User: The target is the cystatin domain of rat histidine-rich glycoprotein: NTKDSPVLVDSFEDSEPYRKLARKALDKYKAENGDFASFRVERAERVIRMRGGERTSYFIEFSVRNCSTQHFPRHPPVFGLCRVVLTYSTEASDLETPEYTDLICE
The starting binder is an antibody Fv: VH: QVQLVQSGAEVKKPGSSVKVSCKASGYRFLFYLHHWVRQAPGQGLEWIGVIVPSFDNTAYNQKFKGRATITADKSTSTAYMELSSLRSEDTAVYYCARNDLFLLSSGVTLDVWGQGTLVTVSS VL: QIQLTQSPSSLSASVGDRVTITCSASSSVDYIYWYQQKPGKAPKAWIYKTSTLESGVPSRFSGSGSGTDYTLTISSLQPEDFATYYCQQREYNIATFGGGTKVEIK

Here is the predicted structure of the unmutated complex.
Amino acid sequence: NTKDSPVLVDSFEDSEPYRKLARKALDKYKAENGDFASFRVERAERVIRMRGGERTSYFIEFSVRNCSTQHFPRHPPVFGLCRVVLTYSTEASDLETPEYTDLICE
Amino acid sequence: QVQLVQSGAEVKKPGSSVKVSCKASGYRFLFYLHHWVRQAPGQGLEWIGVIVPSFDNTAYNQKFKGRATITADKSTSTAYMELSSLRSEDTAVYYCARNDLFLLSSGVTLDVWGQGTLVTVSS
Amino acid sequence: QIQLTQSPSSLSASVGDRVTITCSASSSVDYIYWYQQKPGKAPKAWIYKTSTLESGVPSRFSGSGSGTDYTLTISSLQPEDFATYYCQQREYNIATFGGGTKVEIK
Repeated sequence: NTKDSPVLVDSFEDSEPYRKLARKALDKYKAENGDFASFRVERAERVIRMRGGERTSYFIEFSVRNCSTQHFPRHPPVFGLCRVVLTYSTEASDLETPEYTDLICE
Repeated sequence: QVQLVQSGAEVKKPGSSVKVSCKASGYRFLFYLHHWVRQAPGQGLEWIGVIVPSFDNTAYNQKFKGRATITADKSTSTAYMELSSLRSEDTAVYYCARNDLFLLSSGVTLDVWGQGTLVTVSS
Repeated sequence: QIQLTQSPSSLSASVGDRVTITCSASSSVDYIYWYQQKPGKAPKAWIYKTSTLESGVPSRFSGSGSGTDYTLTISSLQPEDFATYYCQQREYNIATFGGGTKVEIK
């Protein structure tokens, strides 16, 4: 990739393909850290796709819901917000294995 | 706390180069675009360029293309701007500033700025 | 590339006056952004997306416009509004600032 290549920027609304990307990223994070085991993706609130050179990156801000307990009323649903950057080679056809992932949840 | 801390003032001779650093803290570096803007004494703001750190991709004001090089070091969360072939009219305060990548379609501003780095070019 | 022309370059006004600053683009833009800068300080984000105030910006400030012609208005000037105001346009990767308007309080 050249540093001066144009970068195409697109934005997208919440949809299953982007929720799926968020779920894959969250599942990997859970497997590596153990945190957020009971959280599930709710919506892909903001989706930015950048394409440039031989790479594509997705910047997904997504909401999550804590599903760990059914204790009413002691444990009301807990919602959170996560952000993830997923970077793929443009040759990656299935978006299964990103070259880079960076995720944070609040 | 969220902040951008820039390297110190520099005095340079015409024809030389300067490299200004901008260290980010308190946030995820890859989640933001990092811009460089300069301001000559008594003058307005002039945009130099921007880096997308996840790609190392840059865009430049045409005026600076060929002289300015913007880079980033993800491991230290630091952006750099190098300006070569310096002239006296390059004397200015150089600022870095960030822009939230997740909010690009929402049109948010450059919300956090560094303190500025004075570069003086004189013979 | 797009040029932004601000007018006036400077003005003096009394506390309580209505002040209007204009920003004209050489070709149509989607949005204009405004920054306030006080002497010796970095600029502060002030108005984004033409008309939306940044957090903490007093309601006496407003922005409007479309196409090539945009304004920032201070409905009742206060002593703390002494500053230089800059407009900015951005395509996703390219930015341009106006020349600035210095507001002085009599």
What is the site like?

Expert: It is mostly a surface of β-strands, where hydrophobic residues such as V9, I48, M50, F59 and V85 lie among the charged R46, E61, R83 and D102. The target's N-terminal stretch also contributes. All structures and effects here come from comparing computed predictions, and none is measured.

Binder residues carry H: or L: for the heavy or light chain, and target residues have no prefix. Numbering is sequential along each chain. Each variant is built on the running best and compared with it.

User: What does H:R28I + H:F102Y do?

Expert: It is predicted to bind far worse, so the start remains the running best. Originally, H:R28 in CDR-H1 forms a salt bridge with D102, and H:F102 in CDR-H3 nestles against F59, I60, E61, R83 and V84. The variant cannot be placed reliably on the target, so its contacts offer no explanation, and neither mutation can be blamed alone.

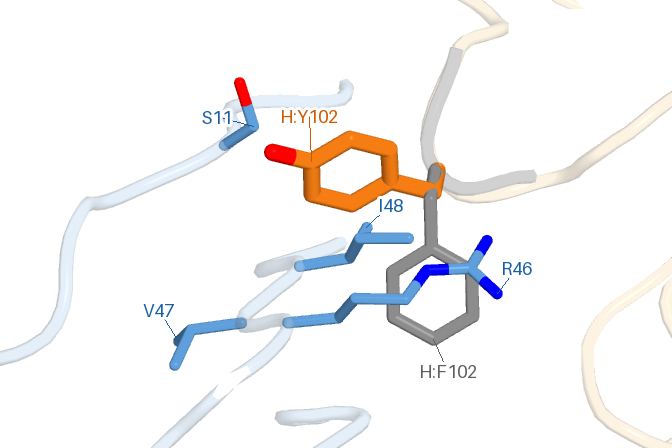
H:F102Y near S11, R46, V47 and I48, with the old binder overlaid on the new pose, the old side chain gray, the new one orange and target residues blue. The close-ups each come from a single predicted structure, whose polar contacts are dashed; the description keeps to bonds found in a majority of the models.

User: What about L:N93Y, in CDR-L3?

Expert: Predicted affinity rises slightly, and this becomes the running best. Tyrosine keeps the asparagine's hydrogen bond to the V7 backbone and also rests against V7 and V9. Covering these valines with a ring probably supplies the gain.

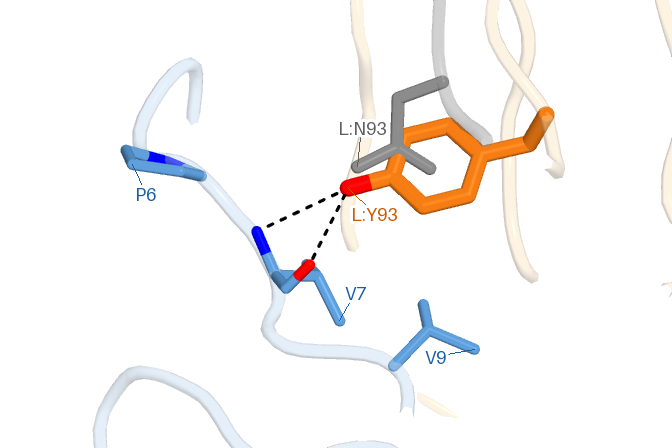
L:N93Y beside P6, V7 and V9.

User: And H:L30I, in CDR-H1?

Expert: It is predicted to bind about as well and is not kept. Leucine only grazes F59, V85 and D102, whereas isoleucine settles against V85 and Y100. However, the pose shifts and H:F55 loses contact with M50, R51 and G52, so the changes may cancel.

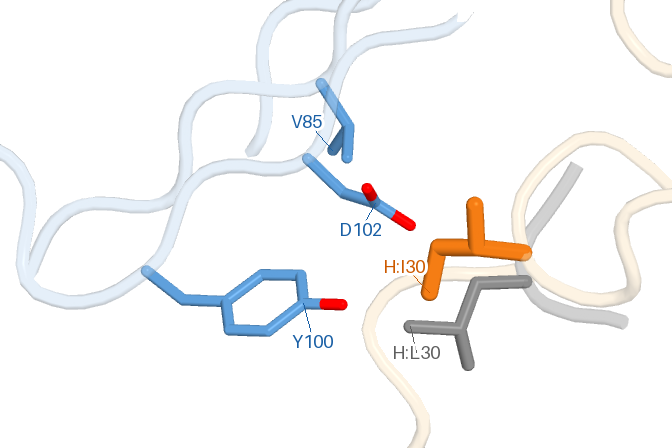
H:L30I with V85, Y100 and D102.

User: How does H:S105V fare?

Expert: It comes out slightly ahead in the prediction and is carried forward. This CDR-H3 serine hardly reaches S11 and I48, while valine sits against both. A branched, nonpolar side chain plausibly suits I48 better than a hydroxyl does. Its neighbor H:L104 also gains contact with V9.

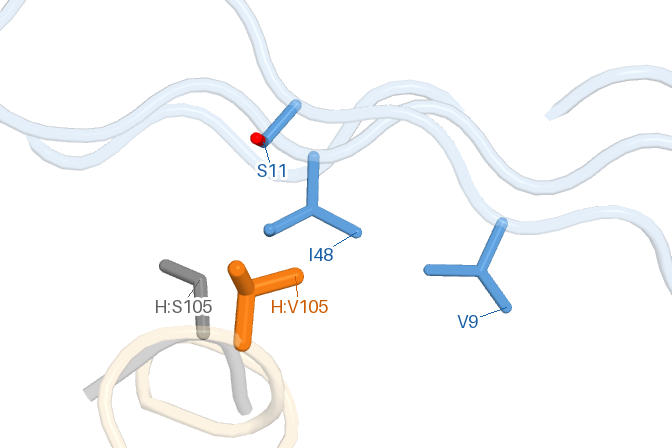
H:S105V near V9, S11 and I48.

User: What happens next door with H:S106E?

Expert: Predicted affinity is essentially unchanged, so serine stays. Its hydrogen bond to R46 becomes a salt bridge with glutamate. Pairing charges also means stripping water from them, which may cancel the attraction.

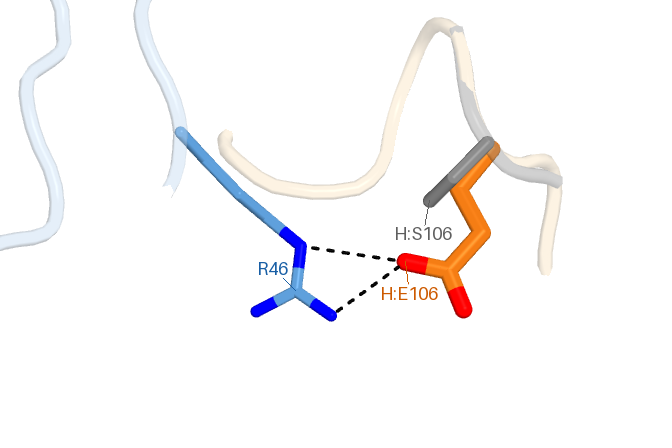
H:S106E beside R46.

User: What about H:L30T + H:L101I?

Expert: The pair is expected to enhance affinity and becomes the running best. Threonine keeps the contact that H:L30 now makes with Y100 and adds a hydrogen bond to D102. In CDR-H3, H:I101 touches M50 and F59, as leucine does. Framework residue H:K74 also reaches Y100, while H:L104 leaves V9. The new hydrogen bond is a plausible contributor, but neither mutation is tested alone.

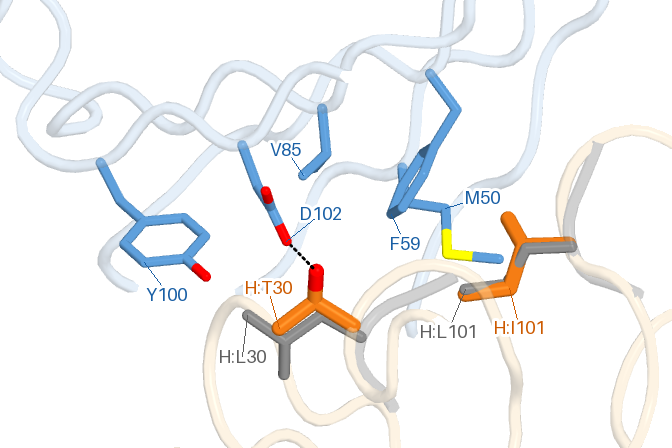
H:L30T + H:L101I among M50, F59, V85, Y100 and D102.

User: And H:S54N + L:N93's replacement changed again, as L:Y93M?

Expert: This variant comes out level in the prediction and is set aside. In CDR-H2, asparagine gives up the serine's hydrogen bond to S57 and only skims the strands. Methionine keeps the side-chain contact with V7 but loses V9 and the backbone hydrogen bond. New contacts toward the target's N-terminus, such as H:N57 with S5, may compensate.

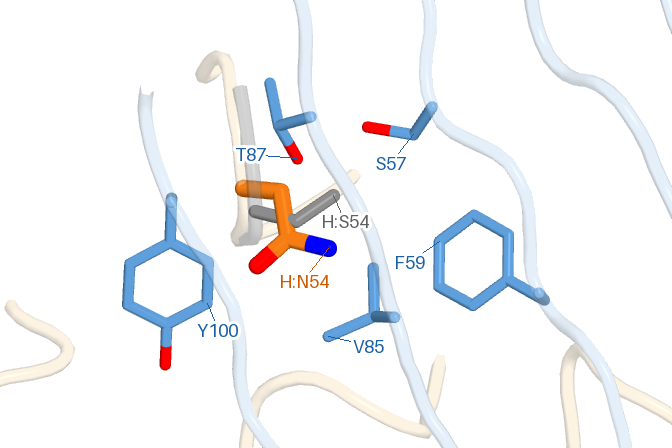
H:S54N near S57, F59, V85, T87 and Y100.

User: What does H:F102S do?

Expert: Predicted affinity falls sharply, and phenylalanine stays. Its ring lies across F59, I60, E61, R83 and V84, whereas serine offers just a hydrogen bond to R83. A small polar group apparently cannot replace such broad coverage of the strands.

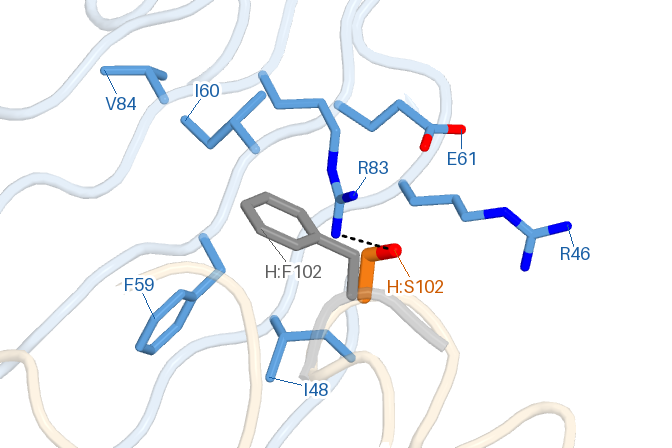
H:F102S with nearby residues including F59, I60, E61, R83 and V84.

User: How does H:S106E behave on the present running best?

Expert: Again it is predicted to bind about the same and is not adopted. Glutamate both leans on R46 and forms a salt bridge with it, replacing the serine's hydrogen bond, while H:V105 loses S11. In both backgrounds, a neutral partner for R46 seems sufficient.

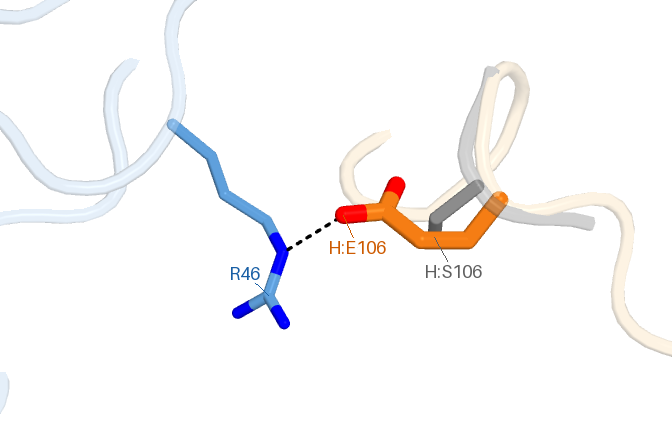
H:S106E and the target's R46.

User: What about L:Y93W?

Expert: Predicted affinity holds steady, so tyrosine remains. Tryptophan touches V7 but gives up V9 and the hydrogen bond to the V7 backbone. The local contacts do not explain why those losses cost so little.

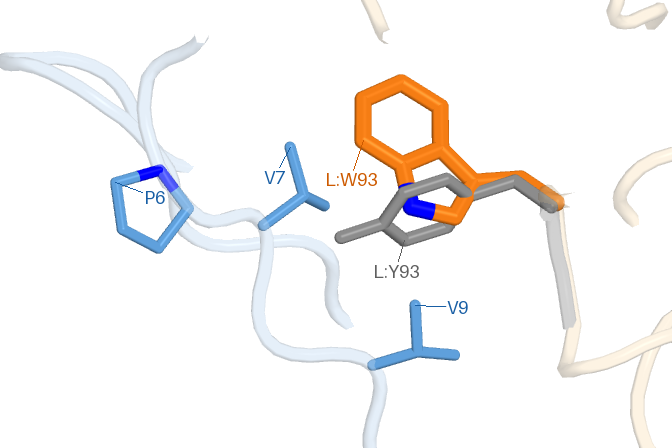
L:Y93W next to P6, V7 and V9.

User: And H:R28Y + L:Y92V?

Expert: The pair is expected to leave affinity about where it is and is not kept. H:Y28 retains the contact with I104 but has no salt bridge to D102, and L:V92 meets V9 as the tyrosine does. That salt bridge therefore looks dispensable, at least in this combination.

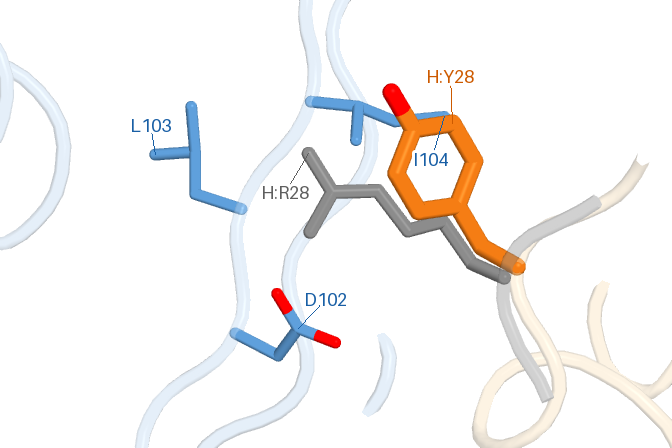
H:R28Y beside D102, L103 and I104.

User: How does H:F102G fare?

Expert: It is predicted to bind worse and is dropped. Glycine makes a backbone hydrogen bond to R46, but the ring's contacts all vanish, and H:L103 and H:S106 lose their hold on R46. As with serine, the likely cost is leaving the patch around F59 uncovered.

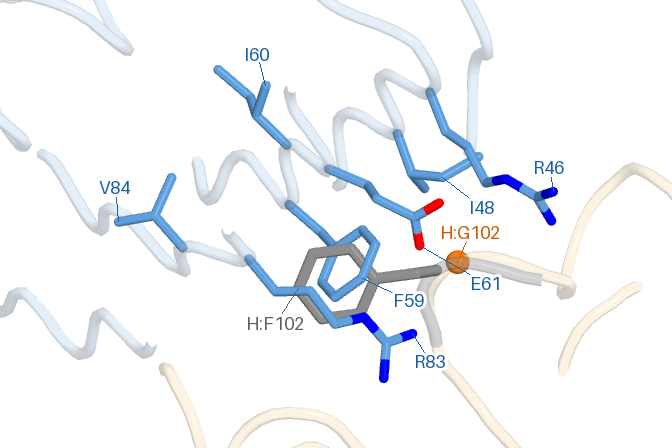
H:F102G with residues including R46, F59, E61 and R83.

User: What does H:F31Q do in CDR-H1?

Expert: It is expected to reduce affinity, so the running best stands. Phenylalanine spans R83, V85, D102 and I104, and glutamine keeps only R83. A flexible polar chain is probably a poor cover for the nonpolar V85 and I104.

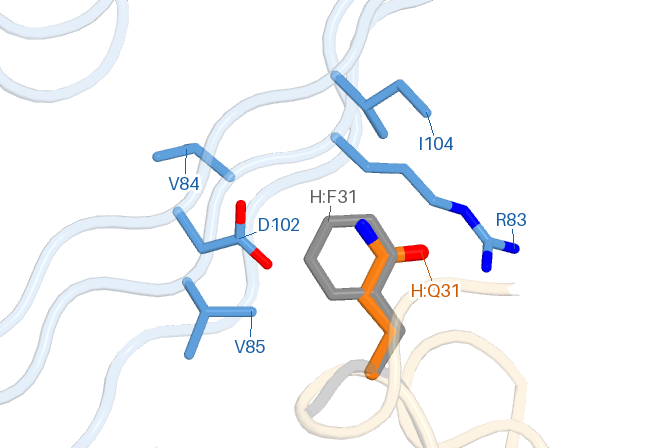
H:F31Q near R83, V84, V85, D102 and I104.

User: And H:F31H?

Expert: It comes out even in the prediction, and phenylalanine is retained. Histidine loses I104 but still lies against R83, V85 and D102, adding a hydrogen bond to the D102 backbone. Taken with glutamine, this suggests that the position needs a flat ring and can tolerate some polarity.

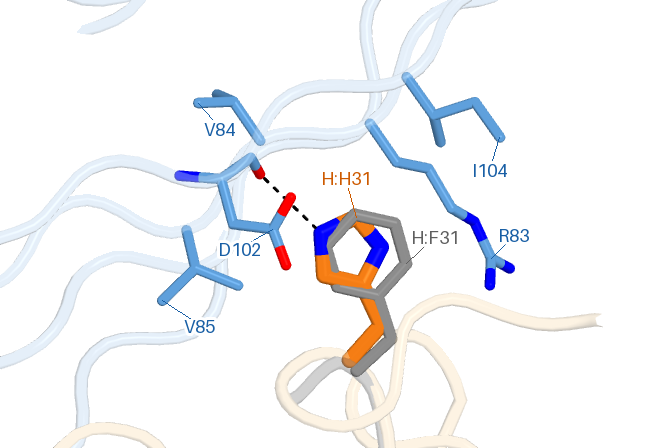
H:F31H near R83, V84, V85, D102 and I104.

User: What about H:N57S, in CDR-H2?

Expert: Predicted affinity barely moves, and the mutation is left out. Asparagine rests on V7, while the shorter serine only brushes S5 and V7. That contact appears to contribute little, or a new backbone hydrogen bond from H:T58 to S5 may offset its loss.

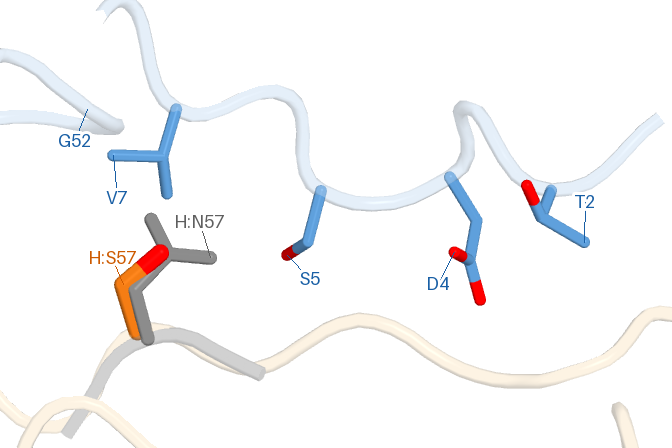
H:N57S with T2, D4, S5, V7 and G52.

User: And its neighbor, H:T58Y?

Expert: It is predicted to bind no better or worse, so threonine stays. Threonine sits at the fringe of K3, D4 and S5. Tyrosine reaches V7, but H:N57 loses V7, so one contact may simply replace another.

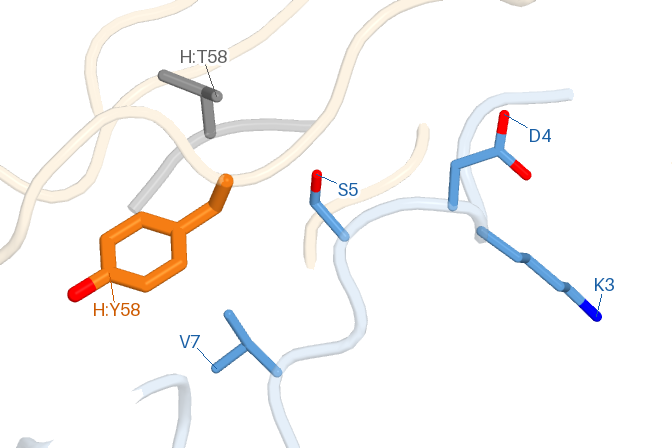
H:T58Y alongside K3, D4, S5 and V7.

User: What does L:Y92F do?

Expert: It is expected to have little effect on affinity and is not carried forward. Both rings lie against V9, so the hydroxyl seems unnecessary. This fits the earlier paired variant, in which valine also maintains that contact.

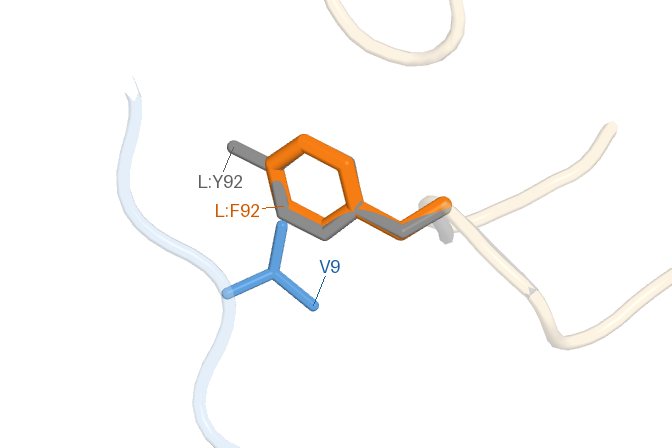
L:Y92F beside V9.

User: How about H:R28K + H:D100Y?

Expert: The pair comes out behind in the prediction and is rejected. Lysine preserves the salt bridge to D102 but loses I104. In CDR-H3, tyrosine trades the aspartate's salt bridge with R83 for hydrogen bonds to E61 and R83. H:F31 also loses D102 and I104. Either the missing charge pair or the looser CDR-H1 contacts could matter, and the two mutations' effects cannot be separated.

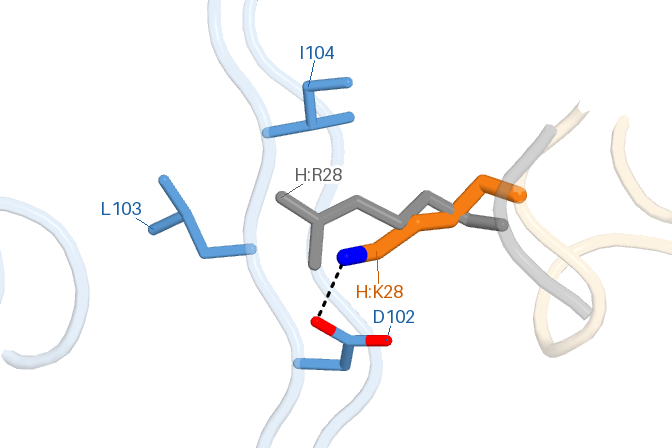
H:R28K near D102, L103 and I104.

User: What happens with H:F55L?

Expert: Predicted affinity rises, making this the running best. In CDR-H2, phenylalanine touches M50, G52, R55 and S57. Leucine lets go of G52, keeps the others, and adds V7, T56 and a hydrogen bond from its backbone to R55. H:L104 also gains M50. The smaller, branched side chain may let the loop seat more closely while remaining hydrophobic.

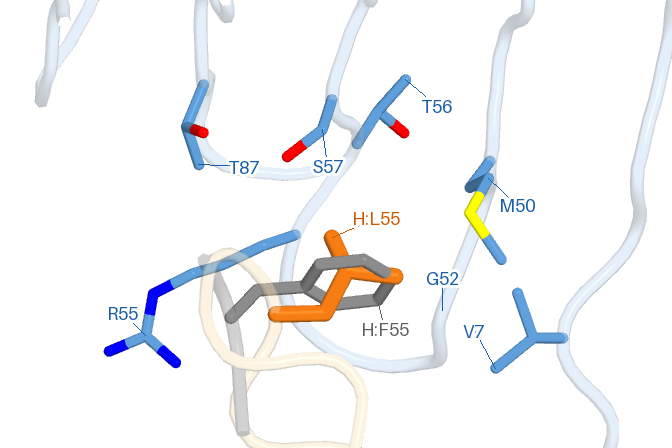
H:F55L among V7, M50, G52, R55, T56, S57 and T87.

User: Which design is best overall?

Expert: It carries H:L30T + H:F55L + H:L101I + H:S105V + L:N93Y and is predicted to bind far better than the start, with a confidently modelled interface.
Its sequence is: VH: QVQLVQSGAEVKKPGSSVKVSCKASGYRFTFYLHHWVRQAPGQGLEWIGVIVPSLDNTAYNQKFKGRATITADKSTSTAYMELSSLRSEDTAVYYCARNDIFLLVSGVTLDVWGQGTLVTVSS VL: QIQLTQSPSSLSASVGDRVTITCSASSSVDYIYWYQQKPGKAPKAWIYKTSTLESGVPSRFSGSGSGTDYTLTISSLQPEDFATYYCQQREYYIATFGGGTKVEIK

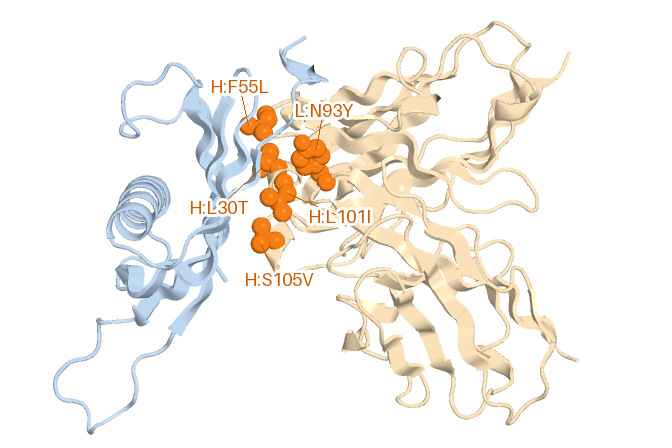
The whole final complex, with the target pale blue, the binder pale orange and side chains that differ from the start as orange spheres.

User: What does this target want from a binder?

Expert: The predictions favor rings laid across its strands: H:F102 over the patch around F59 and R83, and phenylalanine or histidine at H:31 over R83 and V85. Around them, they favor branched nonpolar side chains, with H:L55 by M50 and V7 and H:V105 by I48, plus tyrosine at L:93 over V7 and V9, where tryptophan does about as well.

Polar partners meet the charged residues, with H:D100 at R83, H:S106 at R46, and H:R28 and H:T30 at D102. The support for H:T30 comes only together with H:I101, and H:D100 is never changed alone. H:57, H:58 and L:92 tolerate the substitutions tried without benefiting.

The predictions argue against shrinking H:F102 to serine or glycine, replacing the H:F31 ring with glutamine, and the pairs H:R28I + H:F102Y and H:R28K + H:D100Y. An added salt bridge to R46 brings no predicted gain, so keeping the strands covered by well-fitting side chains comes first.